Designing a minibinder against a Xanthomonadales beta helix protein

A phenylalanine sat in a loop of the target, beside a row of strands ringed by charged side chains. The target was a right-handed beta helix domain-containing protein from Xanthomonadales, and the starting design was an 87-residue minibinder that faced it with a helix, three strands and nearby loops.

Target sequence: MNKRILLTLMLSAMAPLAMADDVYIKTRDTDGLIAALYAANMSNTETTIHLAEQGLYTLIEAVDEGSNAALPVLQGKIRIEGHGAELRAYSTDRFRLVAIAPNADVTFSDLTLAESNQGAVQNRGTLHLKGVSVVDNTAGFGNAIIENFGTLRAIDSEISFNQLAASQRDAGTVVNYGELELIRTGIESNFVSRRYDSLAAASAVLNFGTVRLNGVRIRENVAQHEDAADSLGTIVNLGNGAVSAEQVELSNNDPPEAAIAL

Starting binder: MRRVRTLDWRDITREDVELLREEAEADGFRLNATDDPEDGTLDIFARRGREQFYFRVPLSEGLGEFSRRDPESRREFLEAILEAVRR

All structures and binding effects here were computed rather than measured, and may be mistaken. The phenylalanine was Phe161; like it, every residue numbered above 87 belongs to the target. Each trial made one or two swaps in the running best, which at first was the starting design.

Carrying R56K, the binder in the first trial was predicted to attach about as firmly as before, and the swap was not kept. Arg56, on the binder's third strand, had formed a salt bridge with target Glu226 while lying against the like-charged Arg195. Lysine retains the positive charge, which may have sufficed, but the variant could not be placed reliably on the target.

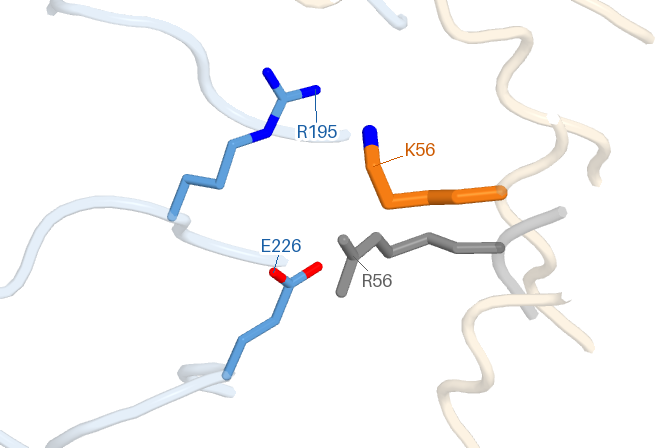
R56K is shown near target Arg195 and Glu226, with the old side chain in gray, the new one in orange and target residues in blue. These views use one predicted model apiece and draw its polar contacts as dashes; only those that persist from model to model count as bonds in the text.

When introduced in the second trial, A46V had no clear effect on predicted binding and was set aside. Ala46, on the binder's second strand, had only grazed target Gln163, and the larger valine found no lasting partner. A hydrogen bond from binder Asp39 to Tyr196 disappeared without evident cost.

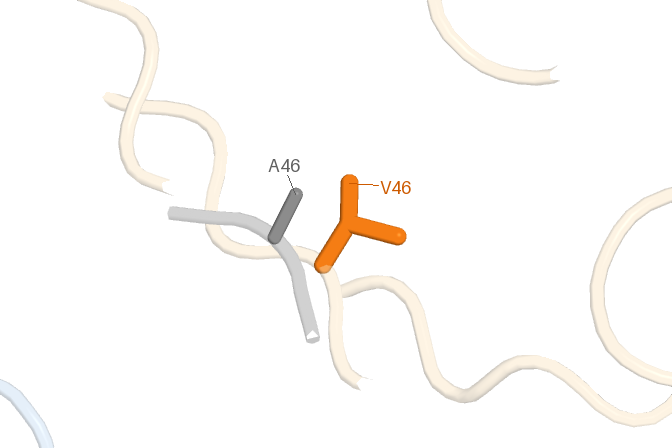
A46V is shown, with no target residue close enough to draw.

The third trial set E38Q with R47N against the running best: the variant was predicted to bind more weakly and was dropped. Binder Glu38 had rested against Gln168 from a loop, while Arg47 on the second strand had paired with Asp136 and lain against Phe161. Asparagine lacks arginine's charge and reach, a plausible cause, though the new pose was uncertain and the swaps were not separated.

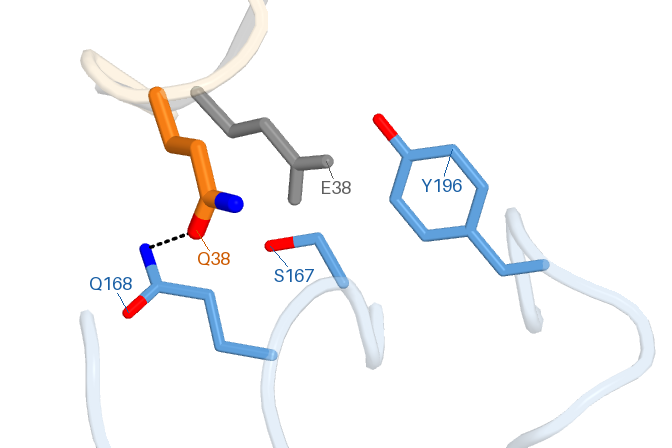
E38Q is shown with target Ser167, Gln168 and Tyr196.

In the fourth trial, the variant with R50D and Q52T was predicted to perform worse than the running best and was discarded. Binder Arg50, in a loop, and Gln52, on the third strand, had both touched Phe161. The arginine had also paired with Glu220, and the glutamine had hydrogen-bonded to the Ser189 backbone. Aspartate might repel Glu220 and threonine might fall short, but no dependable pose confirmed either idea.

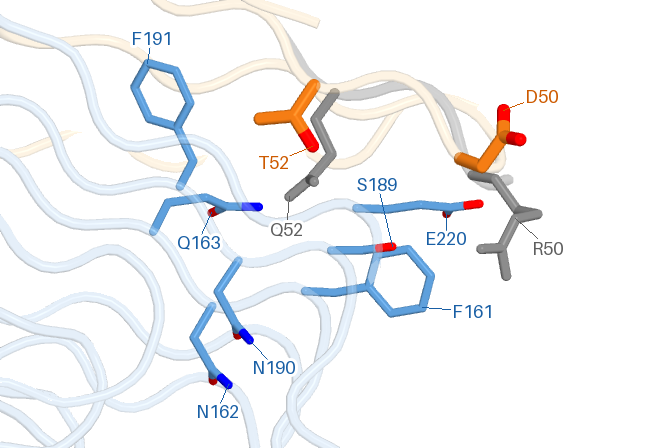
R50D and Q52T are shown with target residues including Phe161, Ser189 and Glu220.

Under E38R, the fifth trial, predicted binding was roughly preserved, so the starting design stayed. The binder's loop glutamate had leaned on Gln168, and the arginine's contacts could not be established. Tolerance of a charge reversal suggested that this design did not depend on an acid there.

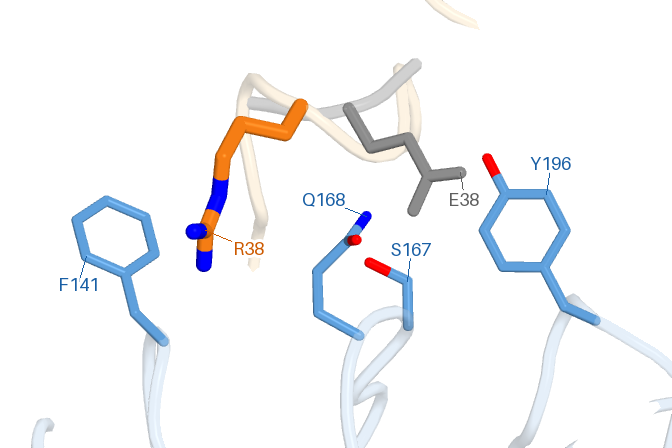
E38R is shown with target Phe141, Ser167, Gln168 and Tyr196.

Carrying E18L, the binder in the sixth trial was predicted to attach far more firmly, and it became the running best. Glu18, on the binder's first helix, had only brushed Tyr90, Ser91 and Thr92, whereas leucine settled against Thr92. Along the helix, Leu19 also met Thr92, Glu22 met Tyr90, and Arg21 traded its Tyr90 contact for a hydrogen bond to the Ser91 backbone. A carboxylate is costly to strip of water, so a nonpolar side chain probably let the helix sit more comfortably against this target loop.

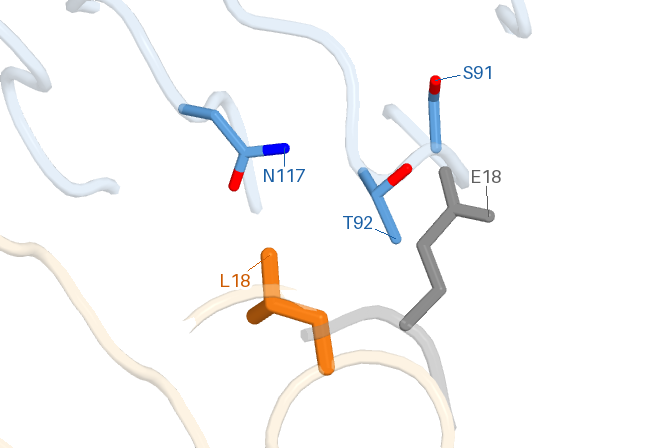
E18L is shown with target Ser91, Thr92 and Asn117, the old binder laid onto the new pose.

When introduced in the seventh trial, E25Y and D39Y impaired predicted binding and were not kept. On the binder's first helix, Glu25 had hardly reached Arg88, while tyrosine lay against it and hydrogen-bonded to Glu115. At binder loop position 39, tyrosine still touched Arg195 but lost aspartate's salt bridge to it and hydrogen bond to Tyr196. Those polar losses may have outweighed the gains, although contacts along the helix also changed.

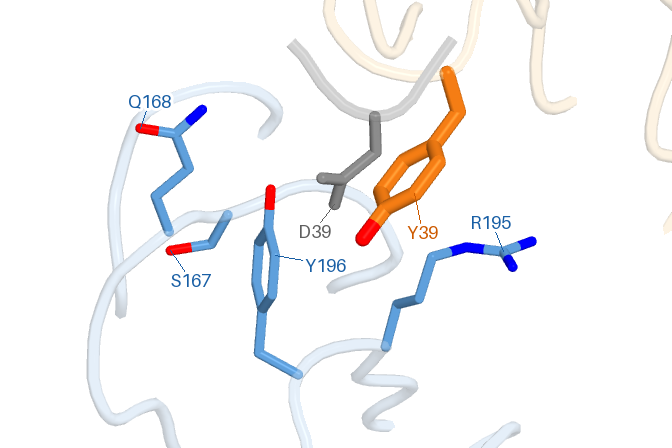
D39Y is shown with target Ser167, Gln168, Arg195 and Tyr196.

The eighth trial compared P37Q plus R50A with the running best: the variant was predicted to bind more weakly and was dropped. At binder loop position 37, glutamine touched Phe141 as proline had. Alanine at 50 gave up the Glu220 salt bridge and only skimmed Phe161. As in the fourth trial, removing Arg50 was a likely cause, though losing proline's rigidity could also have mattered.

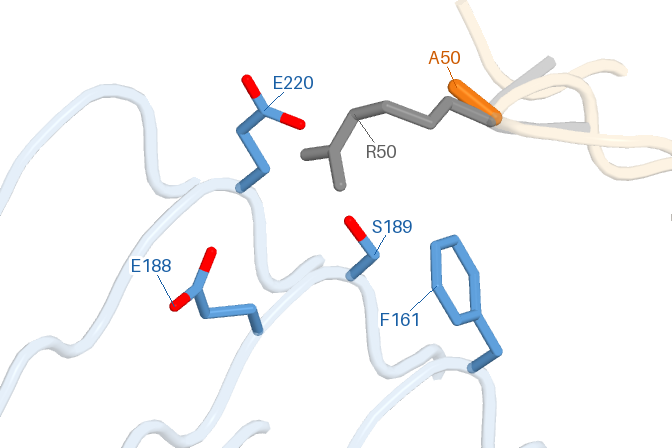
R50A is shown with target Phe161, Glu188, Ser189 and Glu220.

In the ninth trial, the variant with E38L and R56A was predicted to perform worse than the running best and was discarded. Binder position 38 made only glancing contact with Gln168 either way, but alanine at 56 lost arginine's packing and salt bridge with Glu226. Since lysine had been tolerated there, the missing positive charge seemed the likelier explanation.

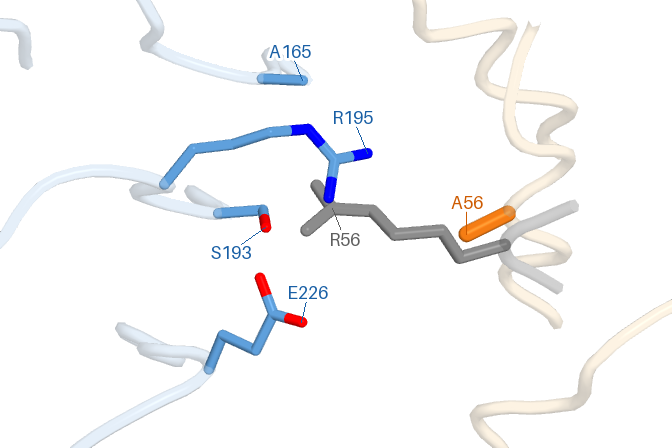
R56A is shown with target Ala165, Ser193, Arg195 and Glu226.

Under R30K and T34V, the tenth trial, predicted binding was improved, and both swaps on the binder's first strand were carried forward. Lysine kept arginine's salt bridge to Glu115, lost the one to Asp136 and remained near the like-charged Arg88. Thr34 had scarcely touched the target, whereas valine nestled against Thr138, Gln163 and Leu164. Replacing a hydroxyl with a methyl plausibly suited this uncharged patch, but neither swap was tested alone.

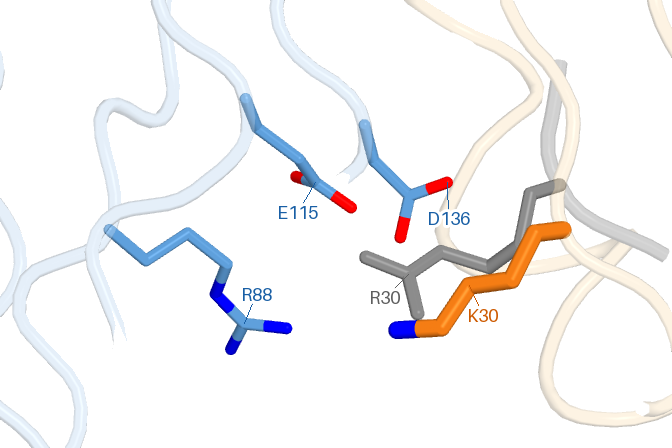
R30K is shown with target Arg88, Glu115 and Asp136.

Carrying A24L and A46V, the binder in the eleventh trial was predicted to attach far less firmly and was dropped. Neither position held a stable target contact before or after, so direct contacts did not explain the result. Elsewhere, binder Arg14 lost its hydrogen bond to the Thr92 backbone, and Leu19 left Thr92. A46V alone had been neutral in the starting design, so the bulky leucine, perhaps together with the valine, may have disturbed the first helix, where it sat.

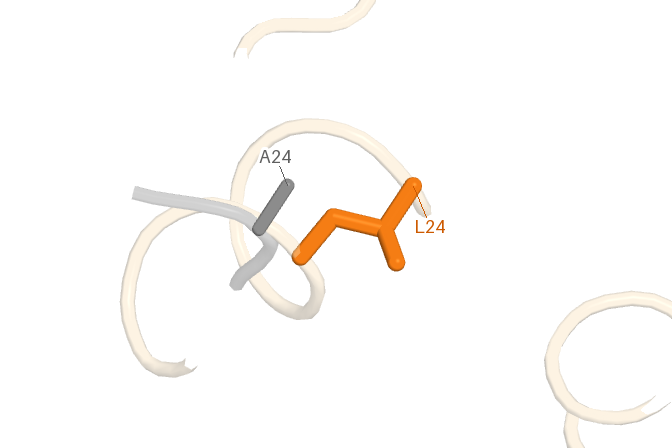
A24L is shown, with no target residue close enough to draw.

When introduced in the twelfth trial, L7I left predicted binding about the same and was not adopted. Neither of these similar nonpolar side chains engaged the target from this binder loop. A hydrogen bond from binder Asp36 to Ser167 returned without evident benefit.

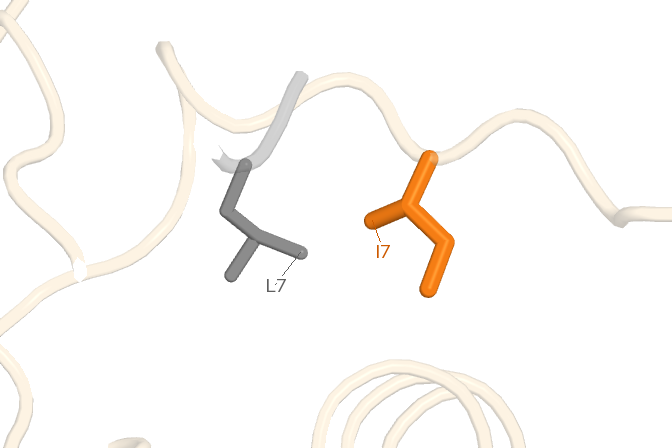
L7I is shown with the old binder laid onto the new pose and no target residue close enough to draw.

The thirteenth trial set F45H with F66D against the running best: the variant was predicted to bind more tightly and took its place. Phe45, on the binder's second strand, had lain against Gln163 and Phe191, while histidine met Phe161 instead. Binder loop position 66 had no consistent target contact in either form. Elsewhere in the binder, Leu18 moved from Thr92 to Tyr90, and Met1 gained a backbone hydrogen bond to Asp254. The smaller, more polar ring may have allowed better seating, though an indirect contribution from Asp66 remained possible.

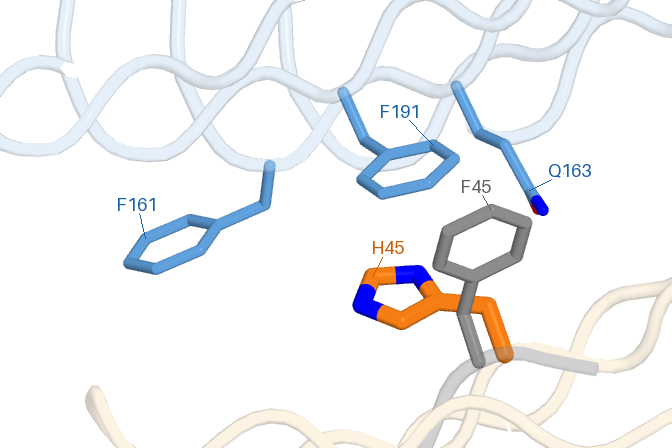
F45H is shown with target Phe161, Gln163 and Phe191.

In the fourteenth trial, the variant with M1V and G40R was predicted to perform far worse than the running best and was discarded. At the binder's amino terminus, valine lost Met1's bond to Asp254. Position 40, on the binder's second strand, engaged the target as neither glycine nor arginine. Both swaps restrict the backbone, so either could have altered the local shape.

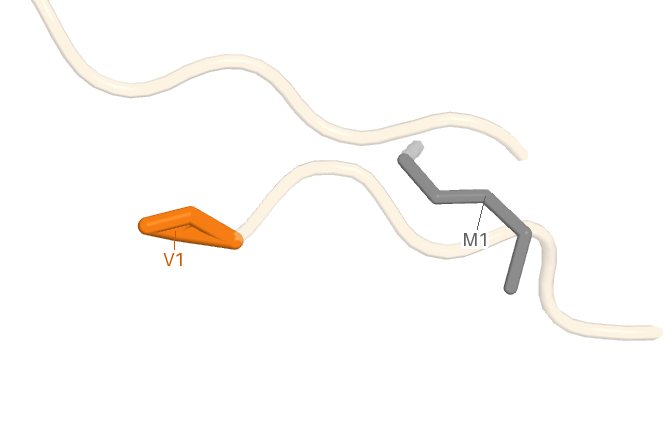
M1V is shown with the old binder laid onto the new pose and no target residue close enough to draw.

Under I12L and H45F, the fifteenth trial, predicted binding was greatly impaired, and neither swap was kept. Binder loop position 12 had no stable target partner before or after. The restored Phe45 left Phe161 for Gln163, Leu164 and Phe191, the pose shifted, and binder Met1 and Val34 lost Asp254 and Gln163, respectively. This strengthened the case for histidine without proving it, since I12L might have affected the fold.

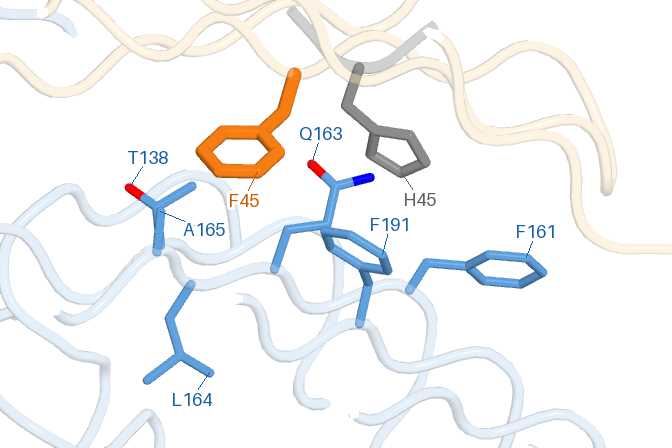
H45F is shown with target residues including Phe161, Gln163, Leu164 and Phe191.

Carrying M1V and R21K, the binder in the sixteenth trial was predicted to attach far less firmly and was dropped. Valine again lost the bond to Asp254. On the binder's first helix, lysine kept the Glu115 salt bridge and touched Tyr90, but lost arginine's packing against Glu115 and hydrogen bond to the Ala89 backbone. Two large setbacks sharing M1V cast suspicion on it, although lysine's more limited hydrogen bonding could have contributed.

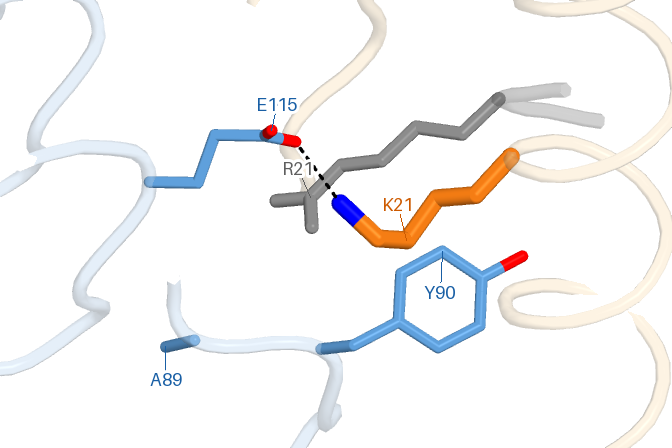
R21K is shown with target Ala89, Tyr90 and Glu115.

The overall best was the design from the thirteenth trial, carrying E18L, R30K, T34V, F45H and F66D. It was predicted to bind far better than the start, and its interface was modelled with confidence.

Final binder: MRRVRTLDWRDITREDVLLLREEAEADGFKLNAVDDPEDGTLDIHARRGREQFYFRVPLSEGLGEDSRRDPESRREFLEAILEAVRR

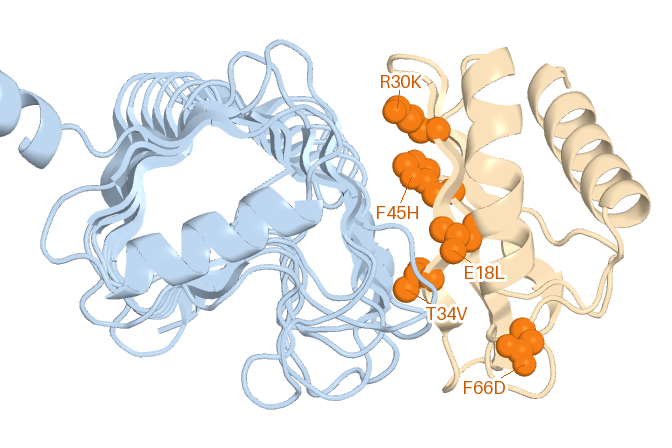
The whole final complex is shown with the target in pale blue, the binder in pale orange and side chains that differ from the start as orange spheres.

Against this target, the predictions favored nonpolar binder side chains at two spots: leucine at 18 against the loop from Tyr90 to Thr92, the only gain traced to a single swap, and probably valine at 34 against Thr138 and Gln163. Around target Phe161, they favored binder His45 alongside the long side chains of Arg47, Arg50 and Gln52, with Tyr54 on Phe191. Complementary charges completed the modelled interface, with binder Arg21, Arg47, Arg50 and Arg56 meeting Glu115, Asp136, Glu220 and Glu226, respectively, and binder Asp39 meeting Arg195.

On the less certain evidence of paired swaps, the predictions favored keeping the binder's Met1, Arg21 and Gly40. They argued against removing the positive charges at 47, 50 and 56 or the negative charge at 39, adding bulk at 24, and returning phenylalanine to 45.